Designing a minibinder against a streptococcal DUF5067 protein

The target is a DUF5067 domain-containing protein from Streptococcus.

Target sequence: MKAGKDSAKSIMKTYGKASDAQMSGDDLSMTYSGKDYSEHVYLTFKKQYDGTFILSHASGNFPTDAVQTDDSYKSDWTKEQFDALNKGDYSNPSNGTKLEDILKDHPKASNAEYTISTVREGEFKKELSVSYNDFKAEDGKLKSVYLSFDTTEDGDTFYLTYKSGPDGD

Starting binder sequence: MRRELASYLLIQFFVDRDGRVRVSRQVIPRITEEELEAIVRQLGRPVRRDEDSVTGYALADDGRVYWILRRLR

Here is the predicted structure of the unmutated complex.
Amino acid sequence: MKAGKDSAKSIMKTYGKASDAQMSGDDLSMTYSGKDYSEHVYLTFKKQYDGTFILSHASGNFPTDAVQTDDSYKSDWTKEQFDALNKGDYSNPSNGTKLEDILKDHPKASNAEYTISTVREGEFKKELSVSYNDFKAEDGKLKSVYLSFDTTEDGDTFYLTYKSGPDGD
Amino acid sequence: MRRELASYLLIQFFVDRDGRVRVSRQVIPRITEEELEAIVRQLGRPVRRDEDSVTGYALADDGRVYWILRRLR
């Protein structure tokens, strides 16, 4: 999802009809909400001179099947494995650890979703968010690991861009 | 002895050094009050407790994690 390229029509075609939609001046706001409040997406579109609506703000989470989840997830992360992860950087994102390599040792997560955030008006970031939370983890296993992945422009590969893990004091 | 089980929505805001915020949400179903308190201790430093929520933060190498546990039922 990219700034200035996604219209309300395109979003509705891909994700279906919004749970709520409101007009305020030239702004169209659309909200997608799940039954259990575990999913929530807020979108704002600005009306263009040609009458179409182009996405200006977005936040929230969307379903994904890129990573399988387990309601009874048990941590399989060690600190060594977490420390070995490489975050890609802005100038060389392909240096990031690939999702496919992580899945070899960690095939299921406690939660996984696509996430959208607005970096600034008109600038969005779509990432794959994967959480490995097991608050009853055995000694030697990490209780909380959060990973975020970006993809290449062709959309075929997920590279690690952010990691958060072991508790600090 | 017999405690009512409750479900909670965990929302975590991962704020990196550049100020970029990433949000993760997860339902934690059917836990006791004792299990809730263990999770709060693991999440970090609670800074506010309301009747139905606990809010806090933790320090991380790459910034801070702000978290909210909110009771669903």

All structures and binding effects here are computed rather than measured, with each verdict resting on how a predicted interface is rated.

Round 1 modifies the binder through R22G/E35N, and its predicted affinity falls sharply. In the starting design, our first template, Arg22 on strand 2 forms a salt bridge with target Glu127 and rests against Tyr146 and Tyr162. Binder Glu35 on helix 1 pairs with target Lys136. Neither replacement is charged, so lost salt bridges are a plausible cause, but the variant cannot be placed reliably.

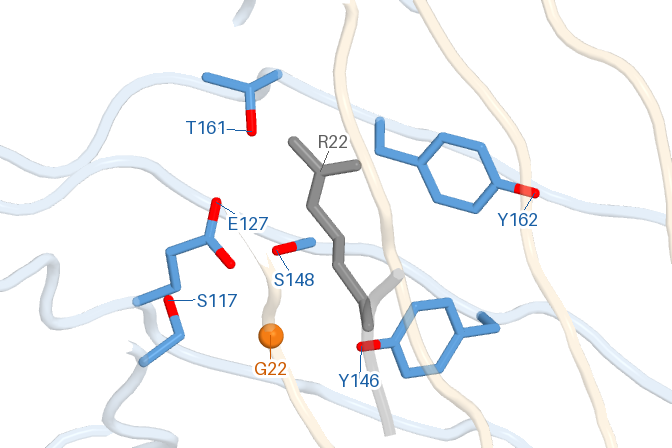
R22G, with the old side chain in gray, the new residue in orange and target residues, including Glu127, Tyr146 and Tyr162, in blue. Only one of the repeated predictions is pictured each time, with dashes for its possible hydrogen bonds; some don't hold up in repeat predictions, and the text doesn't count them.

Under V15W/R22W/Q26H/Q42K in round 2, predicted binding is far worse. Binder Val15 has no stable partner, but Arg22 pairs with target Glu127, Gln26 hydrogen-bonds to target Ser110, and Gln42 lies against target Phe135 and Lys143. With no dependable model of the new complex, the blame cannot be divided.

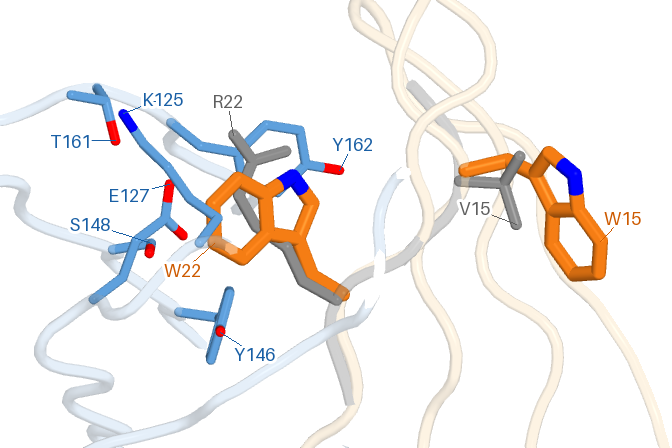
R22W and V15W, overlaid on the template's pose, near target Glu127, Tyr146 and Tyr162.

In round 3, R22A/R25T is a predicted loss for binding. Binder Arg25 on strand 2 makes a salt bridge to target Glu113 and hydrogen bonds to Asn61 and the Ser38 backbone, while its own backbone bonds to target Asn111. Alanine and threonine lack arginine's reach and charge, which may explain the loss, although the variant's placement is uncertain.

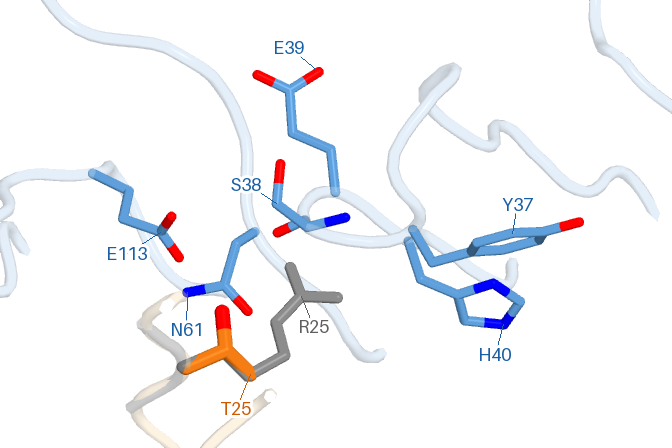
R25T, overlaid on the template's pose, near target Ser38, Asn61 and Glu113.

Round 4 introduces S24F/A60G, and predicted affinity rises. Ser24 on binder strand 2 hydrogen-bonds to target Ser131 and touches Tyr146. Phenylalanine trades that bond for broad packing across target Ser129, Val130, Tyr146, Leu147 and Tyr162. The binder shifts, so its Gln12 gains a hydrogen bond to target Tyr146 while its Arg22 loses the salt bridge. Loop position 60 has no lasting contact either way, making the ring the likelier contributor, though this round does not isolate it. This variant becomes the template.

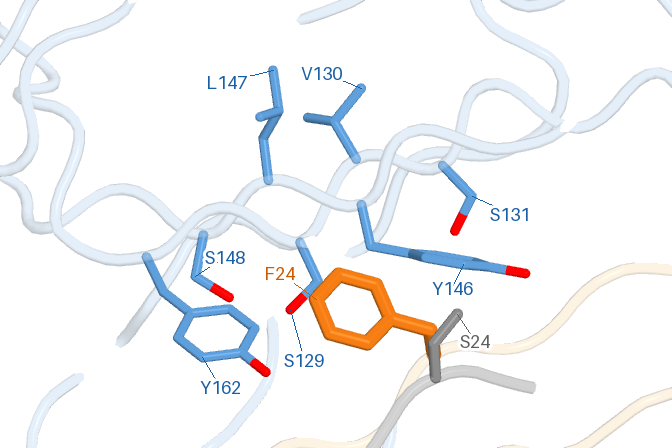
S24F among target Ser129, Val130, Tyr146, Leu147 and Tyr162.

With F14L/I39V in round 5, modelled binding is much worse. On the binder, strand 1 sets Phe14 against target Tyr146, Tyr162 and Ser164, and helix 1 sets Ile39 against target Phe135. Both replacements are smaller hydrophobes, and leucine may suit the tyrosines less than a flat ring, but no trustworthy structure confirms this.

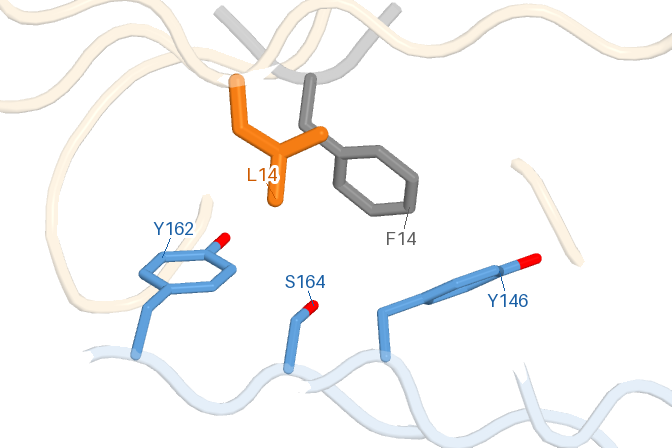
F14L beside target Tyr146, Tyr162 and Ser164.

In round 6, Q26V/Q42N/P46S/E51R is a large predicted loss. Valine cannot keep binder Gln26's hydrogen bond to target Ser110, and asparagine may be too short for binder Gln42's bond to the target Phe135 backbone. The binder's loop residues Pro46 and Glu51 have no regular target partners. The new binding mode is unresolved, so the cause stays open.

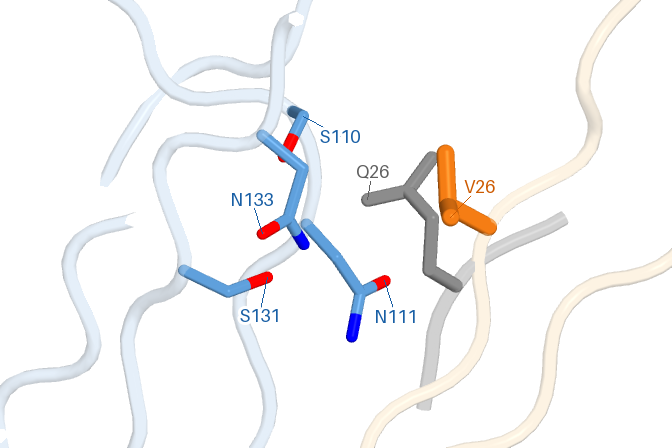
Q26V near target Ser110, Ser131 and Asn133.

Round 7 applies F14V/V23S/F24L/R25Y, and computed affinity drops steeply. Binder Val23 only grazes the target, but the other changes remove the rings facing target Tyr146 and Tyr162 and the charge facing Glu113. Any of these could matter, and no convincing complex emerges.

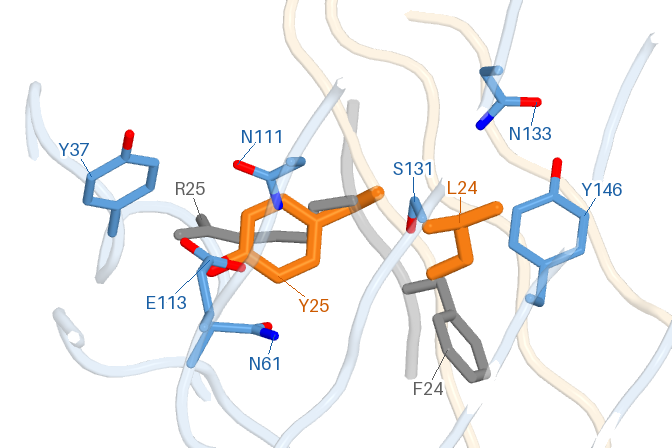
R25Y and F24L, overlaid on the template's pose, near target Asn61, Glu113 and Tyr146.

Under V21Y in round 8, binding is expected to be worse. Val21 on binder strand 2 makes no consistent contact, and tyrosine merely brushes target Ser117 and Glu127. Binder Arg20 and Arg22 gain salt bridges, but Phe14 loses its packing against target Tyr146 and Ser164. The added charge pairs apparently do not make up for what is disturbed.

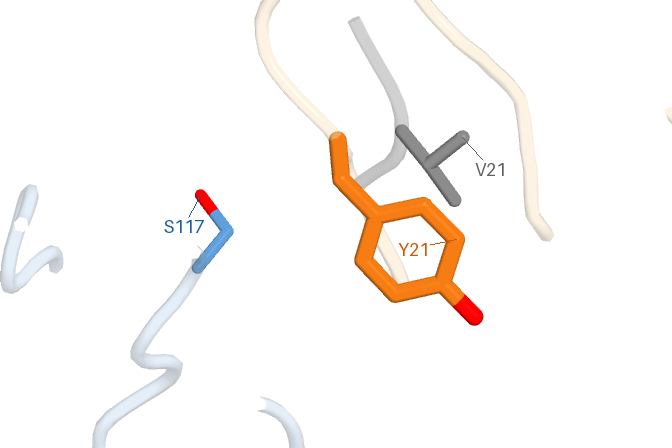
V21Y beside target Ser117.

In round 9, F13E is a predicted gain for binding. Neither phenylalanine nor glutamate at this strand 1 position holds a contact with the target, so the contacts do not explain the improvement. Glu13 joins the template.

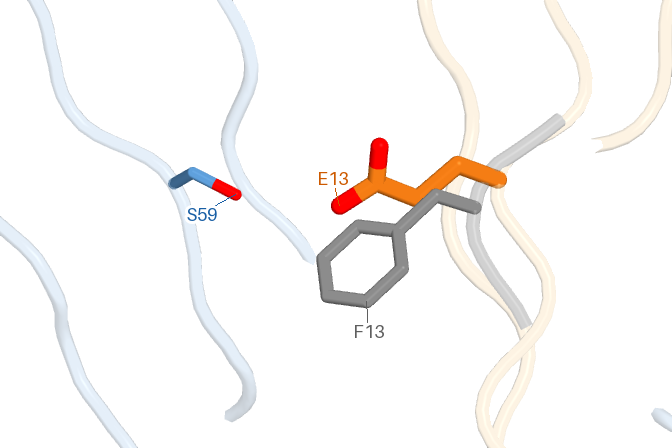
F13E with target Ser59.

Round 10 alters the binder through Q12D/R25Y, and predicted affinity falls a long way. Gln12 on binder strand 1 hydrogen-bonds to target Tyr146, which the shorter aspartate may not reach. Tyrosine at 25 cannot reproduce the salt bridge to target Glu113. Both explanations are tentative, since the variant has no reliable placement.

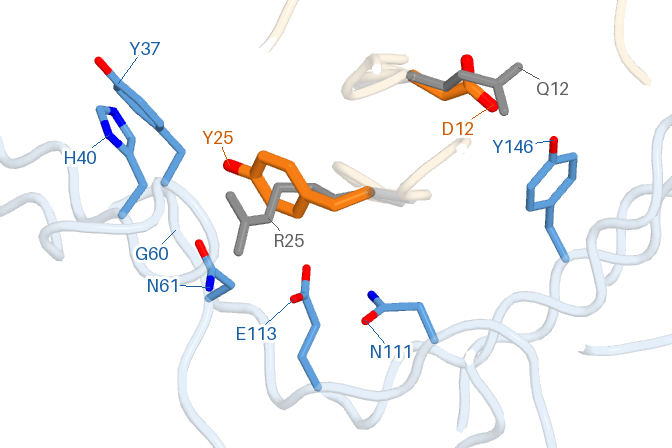
R25Y and Q12D, overlaid on the template's pose, near target Asn61, Glu113 and Tyr146.

With F24N in round 11, modelled binding is worse. Asparagine hydrogen-bonds to target Asn111 and Ser131 and still touches Tyr146, but gives up the ring's wider packing. The binder moves, losing the bonds from its Gln12 to target Tyr146 and its Gln26 to target Ser110. This single change suggests that covering the patch is worth more than adding polar bonds there.

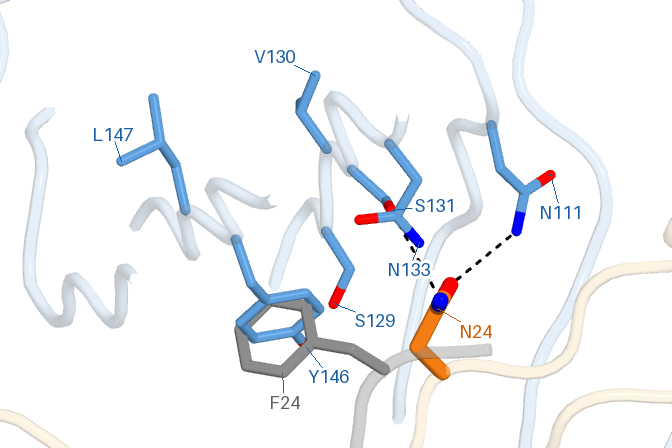
F24N near target Asn111, Ser131 and Tyr146.

In round 12, F14H is a computed gain. Like phenylalanine, histidine lies against target Tyr146 and Tyr162. It drops the contact with target Ser164 but adds a hydrogen bond to Tyr162. A flat ring with polar nitrogens plausibly suits tyrosine, which offers both an aromatic face and a hydroxyl. His14 is carried forward.

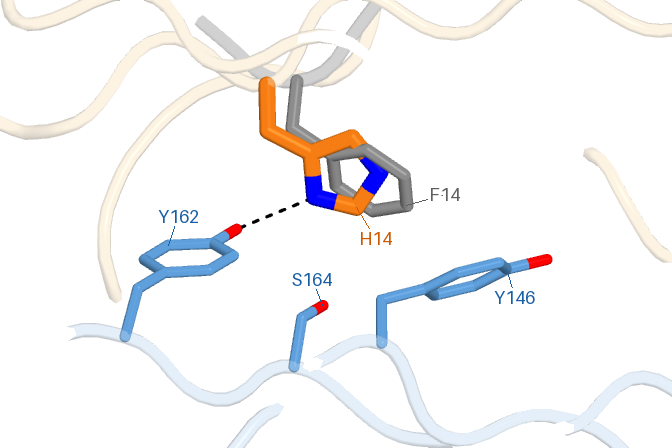
F14H beside target Tyr146, Tyr162 and Ser164.

Round 13 makes the changes H14F/Q26V, and predicted affinity falls. Restoring phenylalanine removes the hydrogen bond to target Tyr162, while valine at 26 keeps contact with target Asn133 but loses Ser110. Round 12 implies that the reversal costs something, leaving valine's share unknown.

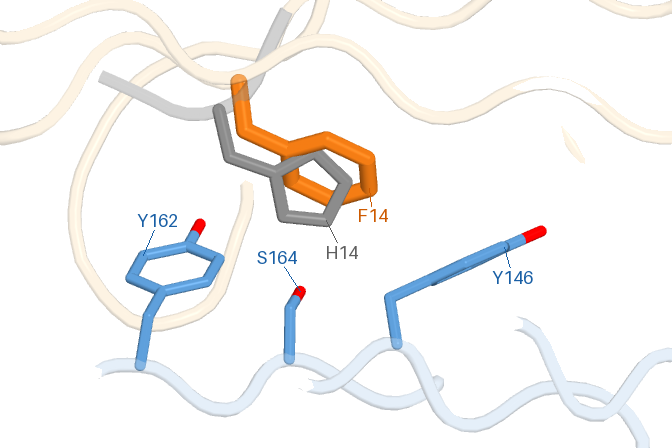
H14F beside target Tyr146, Tyr162 and Ser164.

Under L10F/R22V/F24Q/R25G in round 14, predicted binding is far worse. Leu10 on binder strand 1 only skims target Phe135. The other changes strip strand 2 of its central ring and the charges that pair with target Glu127 and Glu113, and glycine may also loosen the strand. The resulting complex is too uncertain to separate these effects.

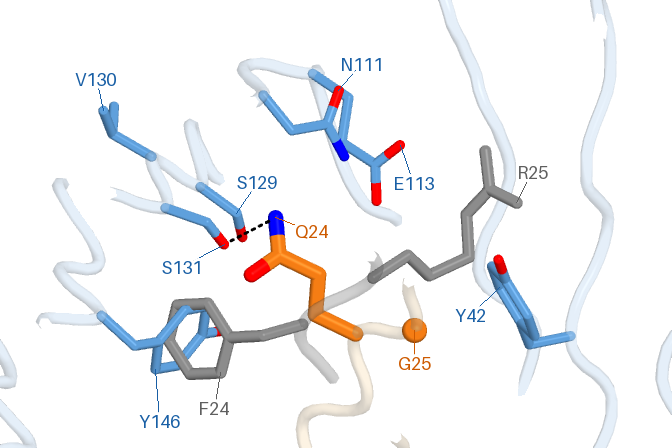
F24Q and R25G near target Asn111, Glu113, Ser129 and Tyr146.

In round 15, Q26T/V27P/I39A/L59H is a predicted gain. Threonine, a good strand former, moves position 26's hydrogen bond from target Ser110 to Ser131 and stays against Asn133. Binder Pro27 meets target Asn111, where valine had no stable contact. Binder Ala39 still touches target Phe135, now joined by binder Leu43, perhaps because alanine leaves room. His59 on binder strand 4 just reaches target Asp167. No change can be credited individually, and all four enter the template.

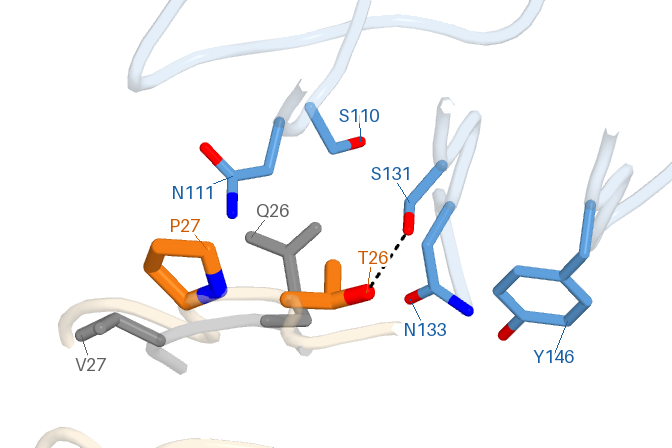
Q26T and V27P near target Ser110, Asn111, Ser131 and Asn133.

Round 16 modifies the binder through F24A, and expected affinity falls sharply. Of the ring's target partners, alanine retains only Tyr146. The binder shifts, its Gln12 leaves that tyrosine, and its Arg25 loses the salt bridge to target Glu113. Phe24 thus seems to position its neighbours as well as supply packing.

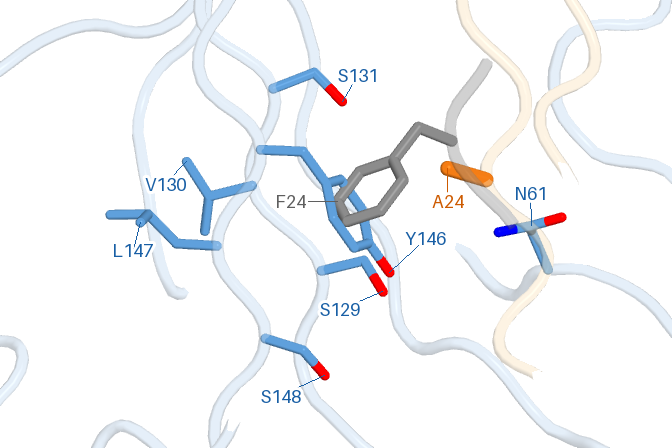
F24A among target Ser129, Val130, Tyr146 and Leu147.

With F24R in round 17, computed binding is much worse. Arginine touches target Tyr146, bonds to Ser131 and pairs with Glu113. In the shifted complex, however, binder Arg25 loses its own links to target Glu113 and Asn111. The new arginine appears to compete with its neighbour without replacing the ring's broad packing.

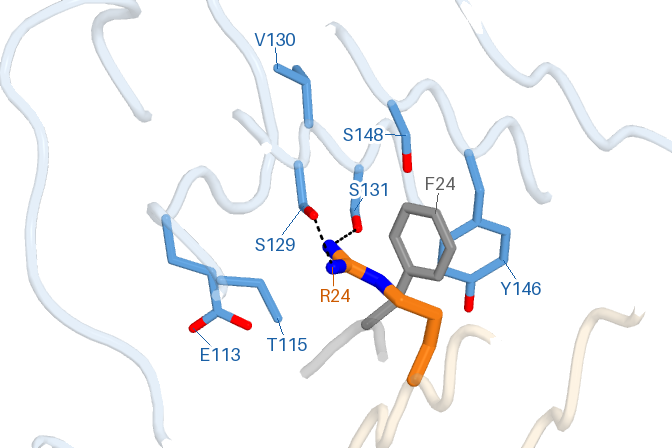
R24 from the F24R change near target Glu113, Ser131 and Tyr146.

In round 18, R25N/T26L is a predicted loss. Binder Asn25 keeps the backbone bond to target Asn111 and hydrogen-bonds to Asn61 and Glu113, but makes no salt bridge. Binder Leu26 rests against target Ser110 and Asn133 without the bond to Ser131, and binder Leu43 leaves target Phe135. Either change could be responsible.

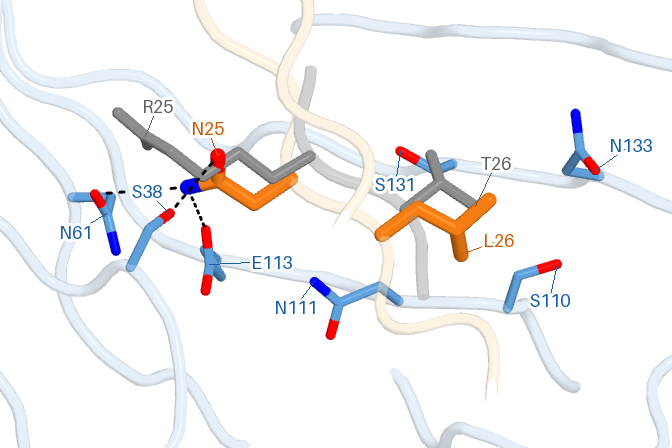
R25N and T26L near target Asn61, Glu113, Ser131 and Asn133.

The best design overall comes from round 15 and carries F13E/F14H/S24F/Q26T/V27P/I39A/L59H/A60G. It is predicted to bind far better than the start, with a confidently modelled interface.

Final binder sequence: MRRELASYLLIQEHVDRDGRVRVFRTPIPRITEEELEAAVRQLGRPVRRDEDSVTGYAHGDDGRVYWILRRLR

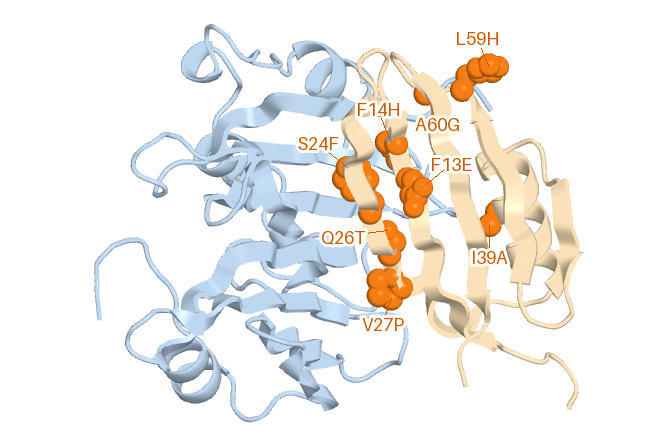
The whole final complex, with the target pale blue, the binder pale orange and side chains that differ from the start as orange spheres.

The predictions favor an interface carried by binder strand 2, with backbone hydrogen bonds from positions 23 and 25 to target Ser129 and Asn111. The clearest preferences are a hydrophobic aromatic ring at 24, spread over the patch around target Tyr146 and Tyr162, and a hydrogen-bonding ring, histidine, at 14 beside the same tyrosines. Glutamate at 13 is also favored, for no evident reason.

On the weaker evidence of combined changes, the predictions favor arginine at 25 for target Glu113, arginine at 22, glutamine at 12 for target Tyr146, and threonine and proline at 26 and 27, with helix 1 resting against target Phe135. They disfavor small, polar or charged replacements for binder Phe24, tyrosine at 21, and combinations that remove the ring at 14 or the arginines at 22 and 25. New hydrogen bonds or salt bridges appear to be a poor trade here when they displace the central aromatic packing.